The target was type II citrate synthase.

Target sequence: MNSLQRFYQWIANTPPLFKPQAPFVTVKDILAPPLSDDENYKGNPRLGFLYQHLCTKLLTCSPRYELIAEEIQLNDATGRTIGAVDLILKNQETKQHEHWEVAIKFYLLHKGIWFGPNAHDQLHKKLDRMLTHQLKMSQREEFHQQLPLDNTPSEHLLIQGRLYVNPFSAEPIPTNCLGYELDSNQISGFWCYQSQWEQIGEPLYALSKPLWAAGNEEFLEPIDRPSDRFVHAQTQNGQFWFVVPDTWPN

Starting binder sequence: MSERERRRRRLRIRLLEFLIAWPKATEERAREIVRDARESGMQDIISRSLSVQPGATPEDRAALEEFRDGGMNVEVIAKIAVRIARSL

The two are predicted to dock like this:
Amino acid sequence: MNSLQRFYQWIANTPPLFKPQAPFVTVKDILAPPLSDDENYKGNPRLGFLYQHLCTKLLTCSPRYELIAEEIQLNDATGRTIGAVDLILKNQETKQHEHWEVAIKFYLLHKGIWFGPNAHDQLHKKLDRMLTHQLKMSQREEFHQQLPLDNTPSEHLLIQGRLYVNPFSAEPIPTNCLGYELDSNQISGFWCYQSQWEQIGEPLYALSKPLWAAGNEEFLEPIDRPSDRFVHAQTQNGQFWFVVPDTWPN
Amino acid sequence: MSERERRRRRLRIRLLEFLIAWPKATEERAREIVRDARESGMQDIISRSLSVQPGATPEDRAALEEFRDGGMNVEVIAKIAVRIARSL
Repeated sequence: MNSLQRFYQWIANTPPLFKPQAPFVTVKDILAPPLSDDENYKGNPRLGFLYQHLCTKLLTCSPRYELIAEEIQLNDATGRTIGAVDLILKNQETKQHEHWEVAIKFYLLHKGIWFGPNAHDQLHKKLDRMLTHQLKMSQREEFHQQLPLDNTPSEHLLIQGRLYVNPFSAEPIPTNCLGYELDSNQISGFWCYQSQWEQIGEPLYALSKPLWAAGNEEFLEPIDRPSDRFVHAQTQNGQFWFVVPDTWPN
Repeated sequence: MSERERRRRRLRIRLLEFLIAWPKATEERAREIVRDARESGMQDIISRSLSVQPGATPEDRAALEEFRDGGMNVEVIAKIAVRIARSL
């Protein structure tokens, strides 16, 4: 199975980071036929754009949804970008329009905060922006002028990924972010500093970016030595690890 | 790294695996971990790692402190560990 099909299956089968509660949604209940063997992605190679492409494929394969619009950029009267809307779907069962925002995120717990590999990316900041800005774009007059709909679409947030904790640090594992309850089953990764690398006690196998979500199928060449760079990897039995510079998150 | 330090690091990993893999967390598995810690003189790792968790009650923390100090029944600590894992 190629990496694109593995990622697609991971999206279809992985619960989101938050427990069921509005506006968080899941795609776990959508029956996903296998992605075609000749499916090619020629868009932006960044993981987030690939993720949105695959989410769109998954959702539009379901008879439950019709794709109305995607990637709608909103501009003000001066031509400046106000924001964007990821997806507008029509739910064929409810007959209502749904505004979906989708994100894939990998966060490491440090001193009570979930930091991304880019330390400026933090779960509570990302979540706040999605809830108060991105999901509100379909309520703006500029949106209605660009895509007139009978009713304002309902708000839906799909956020998948993996949460990582440092086994060599005894700190509380948060149960919520901004009052929303986390799904503790998605706290399934480990992280450590490069100076702690020997404490892992077994070889690590590097992950290329397209495999960050689904992981490796084969474990051929272990990482020889820790580097100054941020490393995402797995042990031979599939346990996910981040190994980060000792200066991170600064 | 000394053999003692390596054993302590592995216990930390093992305990965190137990806490985050709840559908697989059982009293039997918790008992094994807690017993091994007591037999190896590593009760402090159990006490500290569980006491910081949001599911730990004041009564749990008192039992964990007694365990750190060499007392308390392995079965009691194992049940606390399962309860904390379930609360995550």

Every structure and binding effect described here was predicted by computation, not measured.

## Tyrosine at 88

The first variant put tyrosine in place of Leu88, the binder's last residue, which touched the target's Ile173 and hydrogen-bonded through its backbone to target Ser184. Interaction was predicted to be disfavoured. No reliable bound structure emerged, though the larger ring may have fitted poorly. The starting design remained the parent, the best so far and the basis for the next swap.

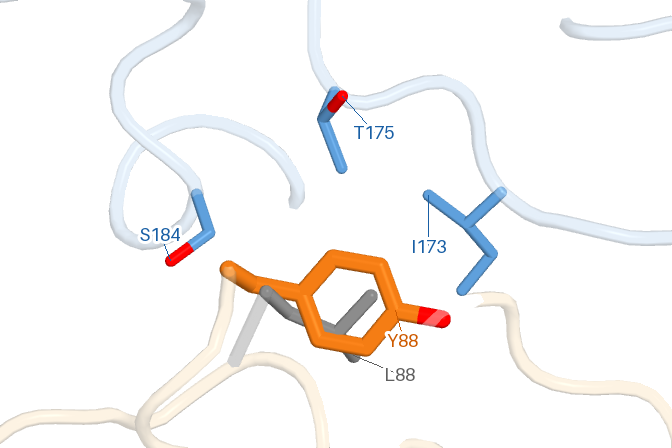
Tyrosine (orange) in place of binder Leu88 (gray), with target Ile173, Thr175 and Ser184 in blue. These views use one predicted model apiece and draw its polar contacts as dashes; some don't hold up in repeat predictions, and the text doesn't count them.

## Arginine at 13

Next came arginine in place of Ile13, which lay on the binder's first helix against target Pro167 and Phe168. This yielded a binder expected to grip less firmly than the parent. Its placement was uncertain, but burying a charge in that nonpolar patch was probably costly. Ile13 stayed.

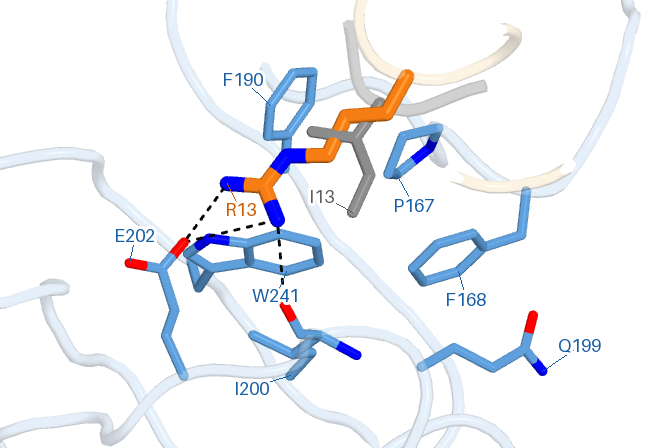
Arginine in place of binder Ile13, with target Pro167, Phe168, Phe190, Ile200 and Trp241.

## Aspartate at 52, lysine at 53

This variant had aspartate in place of Val52, on the binder's third helix, and lysine in place of Gln53, in the adjoining loop. Valine had touched target Glu171 and Pro172, while glutamine met target Ile173 and hydrogen-bonded to its backbone. The variant was a weaker predicted binder than the parent and was dropped. It could not be placed reliably. Aspartate may have repelled Glu171, or lysine may have forfeited the hydrogen bond.

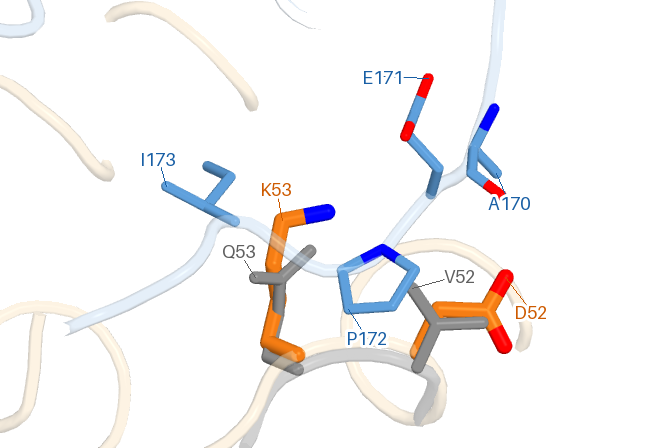
Aspartate and lysine in place of binder Val52 and Gln53, overlaid on the parent's pose beside target Glu171, Pro172 and Ile173.

## Leucine at 20

Leucine went in place of Ile20, a first-helix binder residue touching target Ile187, Ser188 and Phe190. Predicted binding went up, and this variant became the parent. Leucine kept only the Ile187 contact, and binder Leu88 lost its hydrogen bond to target Ser184, so the contacts did not explain the gain.

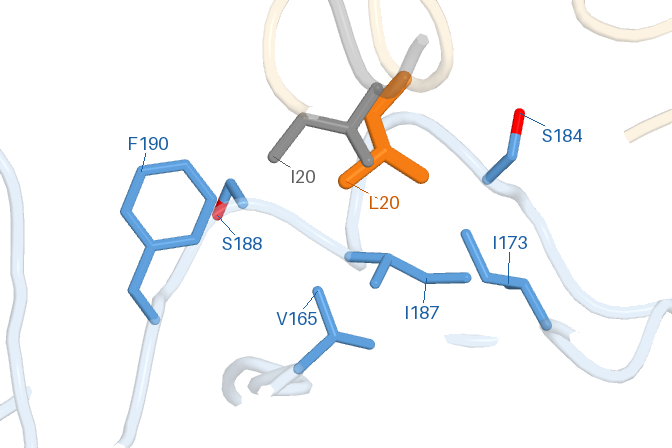
Leucine in place of binder Ile20, with target Ile173, Ile187, Ser188 and Phe190.

## Proline at 17

On the same binder helix, proline went in place of Glu17, which rested against target Phe190. Compared with the parent, this binder showed a large loss of predicted affinity. It had no dependable bound arrangement. Proline lacks the backbone hydrogen needed for helical bonding, so it probably distorted the helix. Glu17 was retained.

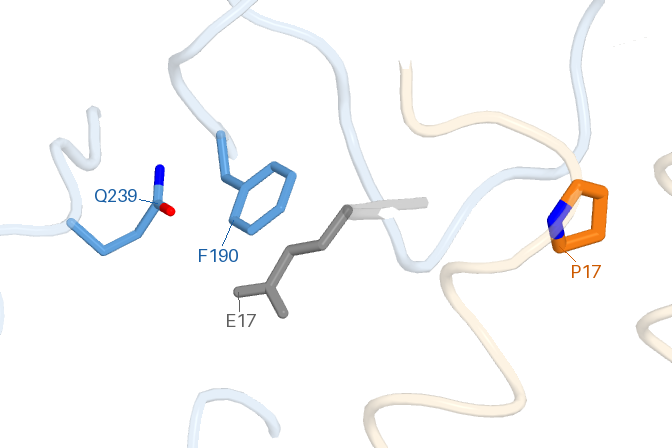
Proline in place of binder Glu17, overlaid on the parent's pose beside target Phe190 and Gln239.

## Valine at 16, isoleucine at 49

Here the binder took valine in place of Leu16 and isoleucine in place of Ser49. The first-helix leucine had contacted target Val165, Pro167 and Phe190, while the third-helix serine only grazed target Ala170. Interaction was predicted to be strongly favoured, and both swaps entered the parent.

Valine kept Pro167 and Phe190, and isoleucine brushed Pro167 and Ala170. Binder Leu20 reached target Ile173, and binder Arg9 moved its hydrogen bond from the backbone of target Gln199 to the side chain. A smaller residue at 16 and a greasier one at 49 may have seated the helices better, but neither could be credited alone.

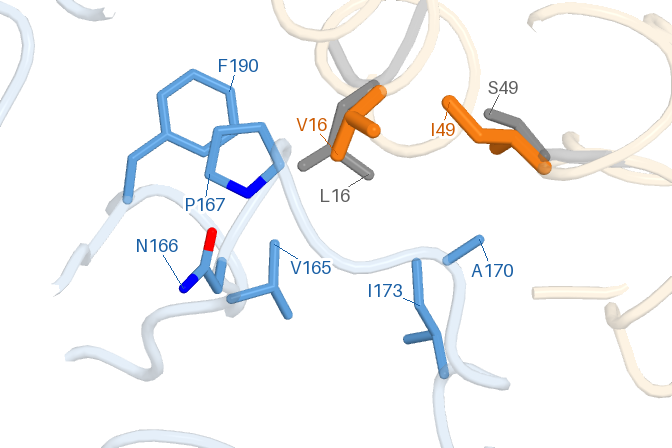
Valine and isoleucine in place of binder Leu16 and Ser49, with target Val165, Pro167, Ala170 and Phe190.

## Phenylalanine at 16, tyrosine at 52

The binder next carried phenylalanine in place of Val16, which touched target Pro167 and Phe190, and tyrosine in place of Val52, which touched target Glu171 and Pro172. The pair yielded a binder modelled to grip far less firmly than the parent. No trustworthy structure resulted, and either ring might have crowded the interface. Both valines stayed.

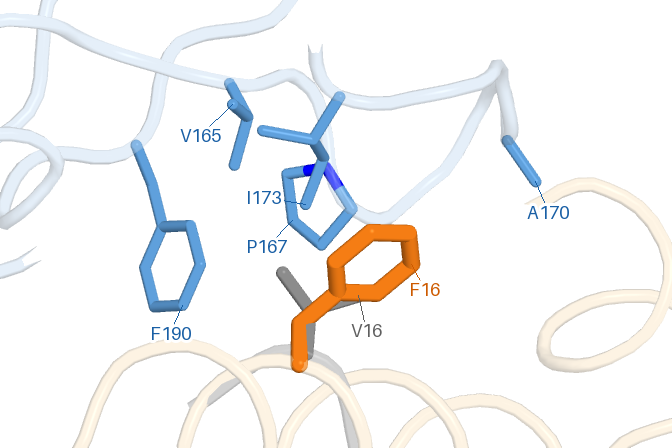
Phenylalanine in place of binder Val16, with target Val165, Pro167 and Phe190.

## Valine at 49, isoleucine at 52

The binder's third helix received valine in place of Ile49, which lightly touched target Pro167 and Ala170, and isoleucine in place of Val52, which met target Glu171 and Pro172. This variant was a much weaker predicted binder than the parent and was set aside.

Val49 only brushed Ala170, and Ile52 lay against Ala170 and Glu171. Binder Arg12, Ile13 and Arg48 lost contact with target Phe168, Trp241 and Ala170, respectively. Together, these modest swaps may have shifted how the whole binder sat.

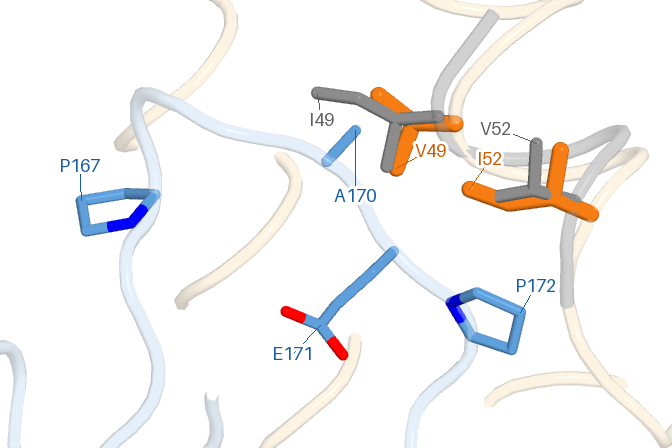
Valine and isoleucine in place of binder Ile49 and Val52, with target Pro167, Ala170, Glu171 and Pro172.

## Serine at 52

A single swap put serine in place of the binder's Val52, beside target Glu171 and Pro172. Computed binding went down sharply. The bound position was unresolved, but a small polar side chain probably could not replace valine's nonpolar contact. The parent was unchanged.

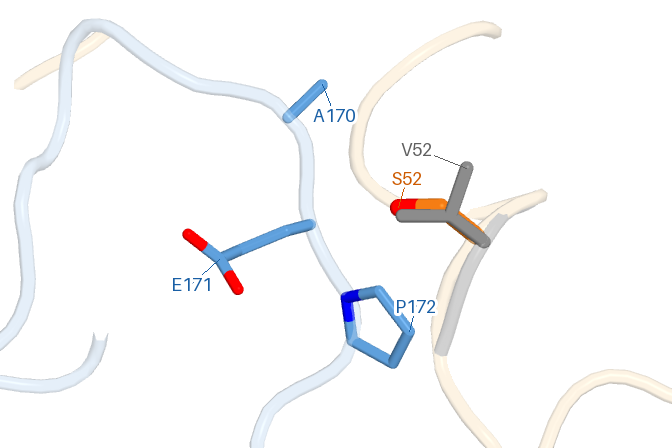
Serine in place of binder Val52, overlaid on the parent's pose beside target Ala170, Glu171 and Pro172.

## Alanine at 9

On the binder's first helix, alanine went in place of Arg9, which touched and hydrogen-bonded to target Gln199. Relative to the parent, this binder showed a large gain in predicted affinity, and the swap was carried forward. Alanine still touched Gln199 without the hydrogen bond, and binder Ile13 now reached target Ile200. Removing the long side chain may have let the helix settle closer.

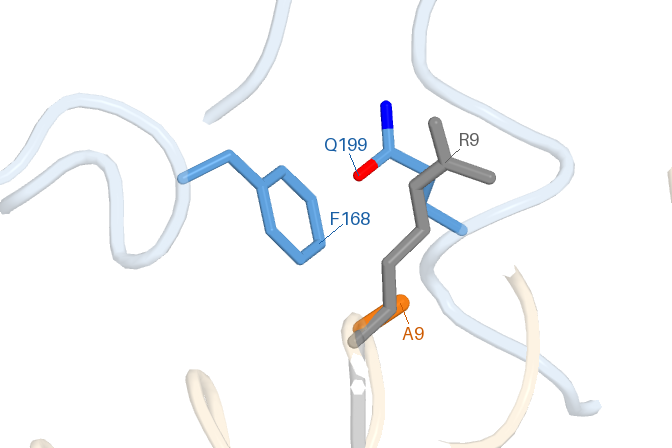
Alanine in place of binder Arg9, with target Phe168 and Gln199.

## Methionine at 52

Methionine was tried in place of the binder's Val52, still against target Glu171 and Pro172. Interaction was predicted to be essentially unaffected, and the parent kept valine. Methionine contacted target Ala170 and Glu171, while binder Ile49 lost Ala170. A flexible nonpolar chain apparently offered comparable packing, even without touching Pro172.

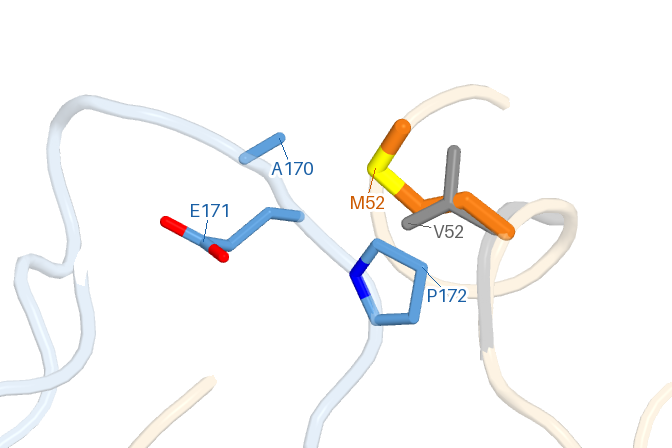
Methionine in place of binder Val52, with target Ala170, Glu171 and Pro172.

## Glycine at 13

Glycine went in place of the binder's Ile13, by now nestled among target Pro167, Phe168, Phe190, Ile200 and Trp241. The resulting binder was expected to grip far less firmly than the parent. It found no convincing position on the target. Glycine likely left that hydrophobic pocket empty and may have loosened the helix. Isoleucine stayed.

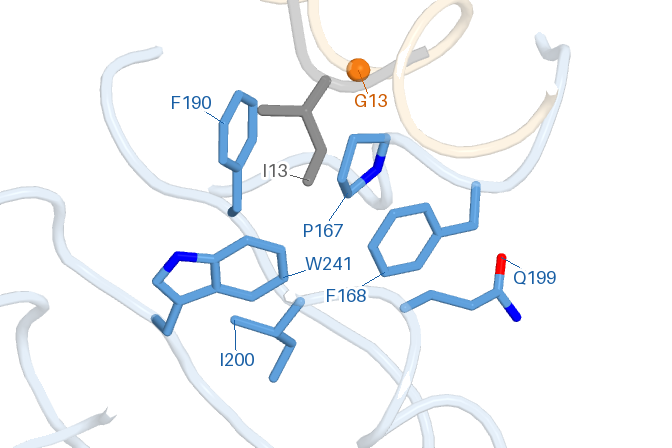
Glycine in place of binder Ile13, with target Pro167, Phe168, Phe190, Ile200 and Trp241.

## Tryptophan at 53

Then came tryptophan in place of Gln53, the binder loop residue that touched target Ile173 and hydrogen-bonded to the target backbone at Glu171 and Ile173. This variant was a far weaker predicted binder than the parent and was not kept.

Tryptophan still touched Ile173 but made neither bond. Binder Arg48 gained a hydrogen bond to target Ala170's backbone, and binder Val52 and Pro54 added contacts, while binder Ile13, Leu20 and Ile49 lost some. The additions apparently could not make up for glutamine's bonds and the disturbed packing.

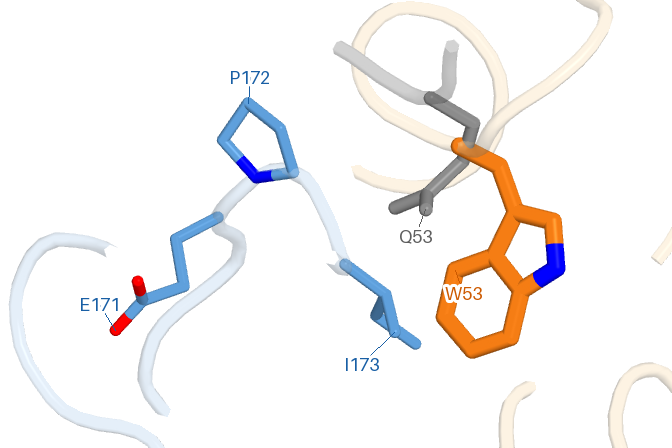
Tryptophan in place of binder Gln53, with target Glu171, Pro172 and Ile173.

## Leucine at 9

Leucine went in place of the binder's Ala9, which sat against target Gln199. Modelled binding fell steeply, and alanine stayed. There was no reliable structure to inspect, but with both leucine and arginine faring worse than alanine, limited room seemed the likeliest reason.

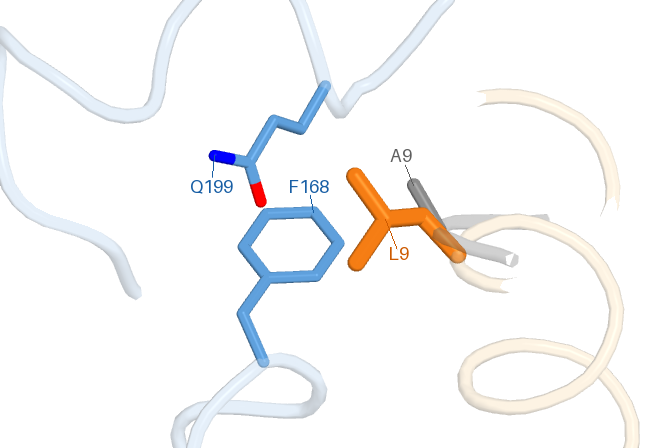
Leucine in place of binder Ala9, with target Phe168 and Gln199.

## Methionine at 20, leucine at 48

This binder had methionine in place of Leu20, which touched target Ile173 and Ile187, and leucine in place of Arg48, which met target Ala170 from the third helix. Against the parent, it showed a loss of predicted affinity, and neither swap was kept. Leu48 still met Ala170, while Met20 contacted target Ile187, Ser188 and Phe190, as the original isoleucine had. That arrangement may have been less suitable, though losing arginine could equally have mattered.

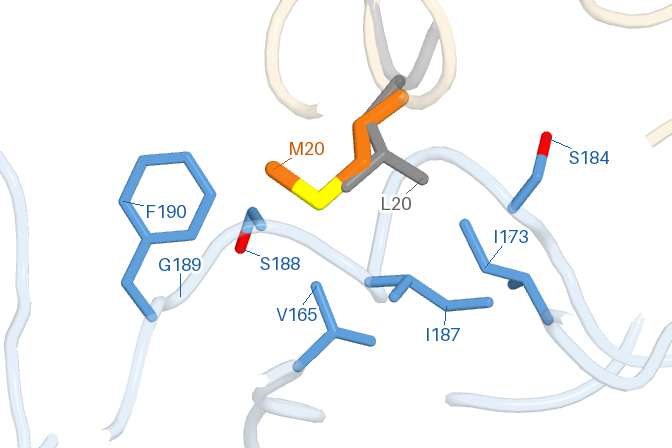
Methionine in place of binder Leu20, with target Ile173, Ile187, Ser188 and Phe190.

## The overall picture

The best design combined alanine in place of Arg9, valine in place of Leu16, leucine in place of Ile20 and isoleucine in place of Ser49. It was predicted to bind far better than the start, with a confidently modelled interface.

Final binder sequence: MSERERRRARLRIRLVEFLLAWPKATEERAREIVRDARESGMQDIISRILSVQPGATPEDRAALEEFRDGGMNVEVIAKIAVRIARSL

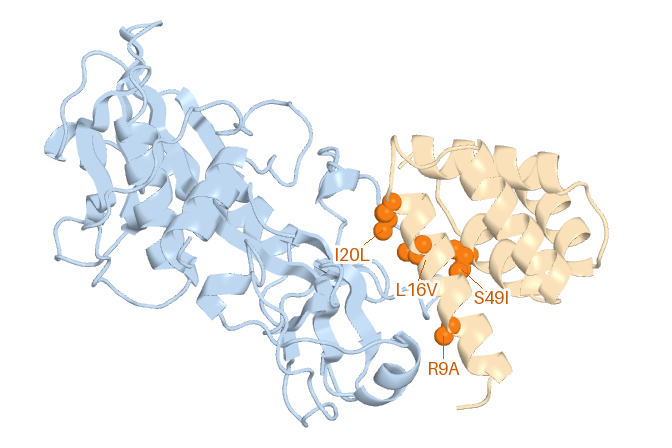
The final complex, with the target pale blue, the binder pale orange and side chains that differ from the start as orange spheres.

The predictions favoured a binder whose first helix set hydrophobic Ile13 among target Pro167, Phe168, Phe190, Ile200 and Trp241. Around it, they preferred a small alanine at 9 facing target Gln199, leucine at 20 against target Ile173 and Ile187, and compact valine at 16 together with isoleucine at 49. Along the target loop from Ala170 to Ile173, they favoured nonpolar valine or methionine at binder position 52, glutamine at 53 to bond with the backbone, and leucine over tyrosine at 88.

They argued against arginine or glycine at binder position 13, long side chains at 9, proline at 17, serine at 52 and tryptophan at 53. Charges at 52 and 53, aromatic rings at 16 and 52, valine at 49 with isoleucine at 52, and methionine at 20 with leucine at 48 were also disfavoured, although these were tested only as pairs.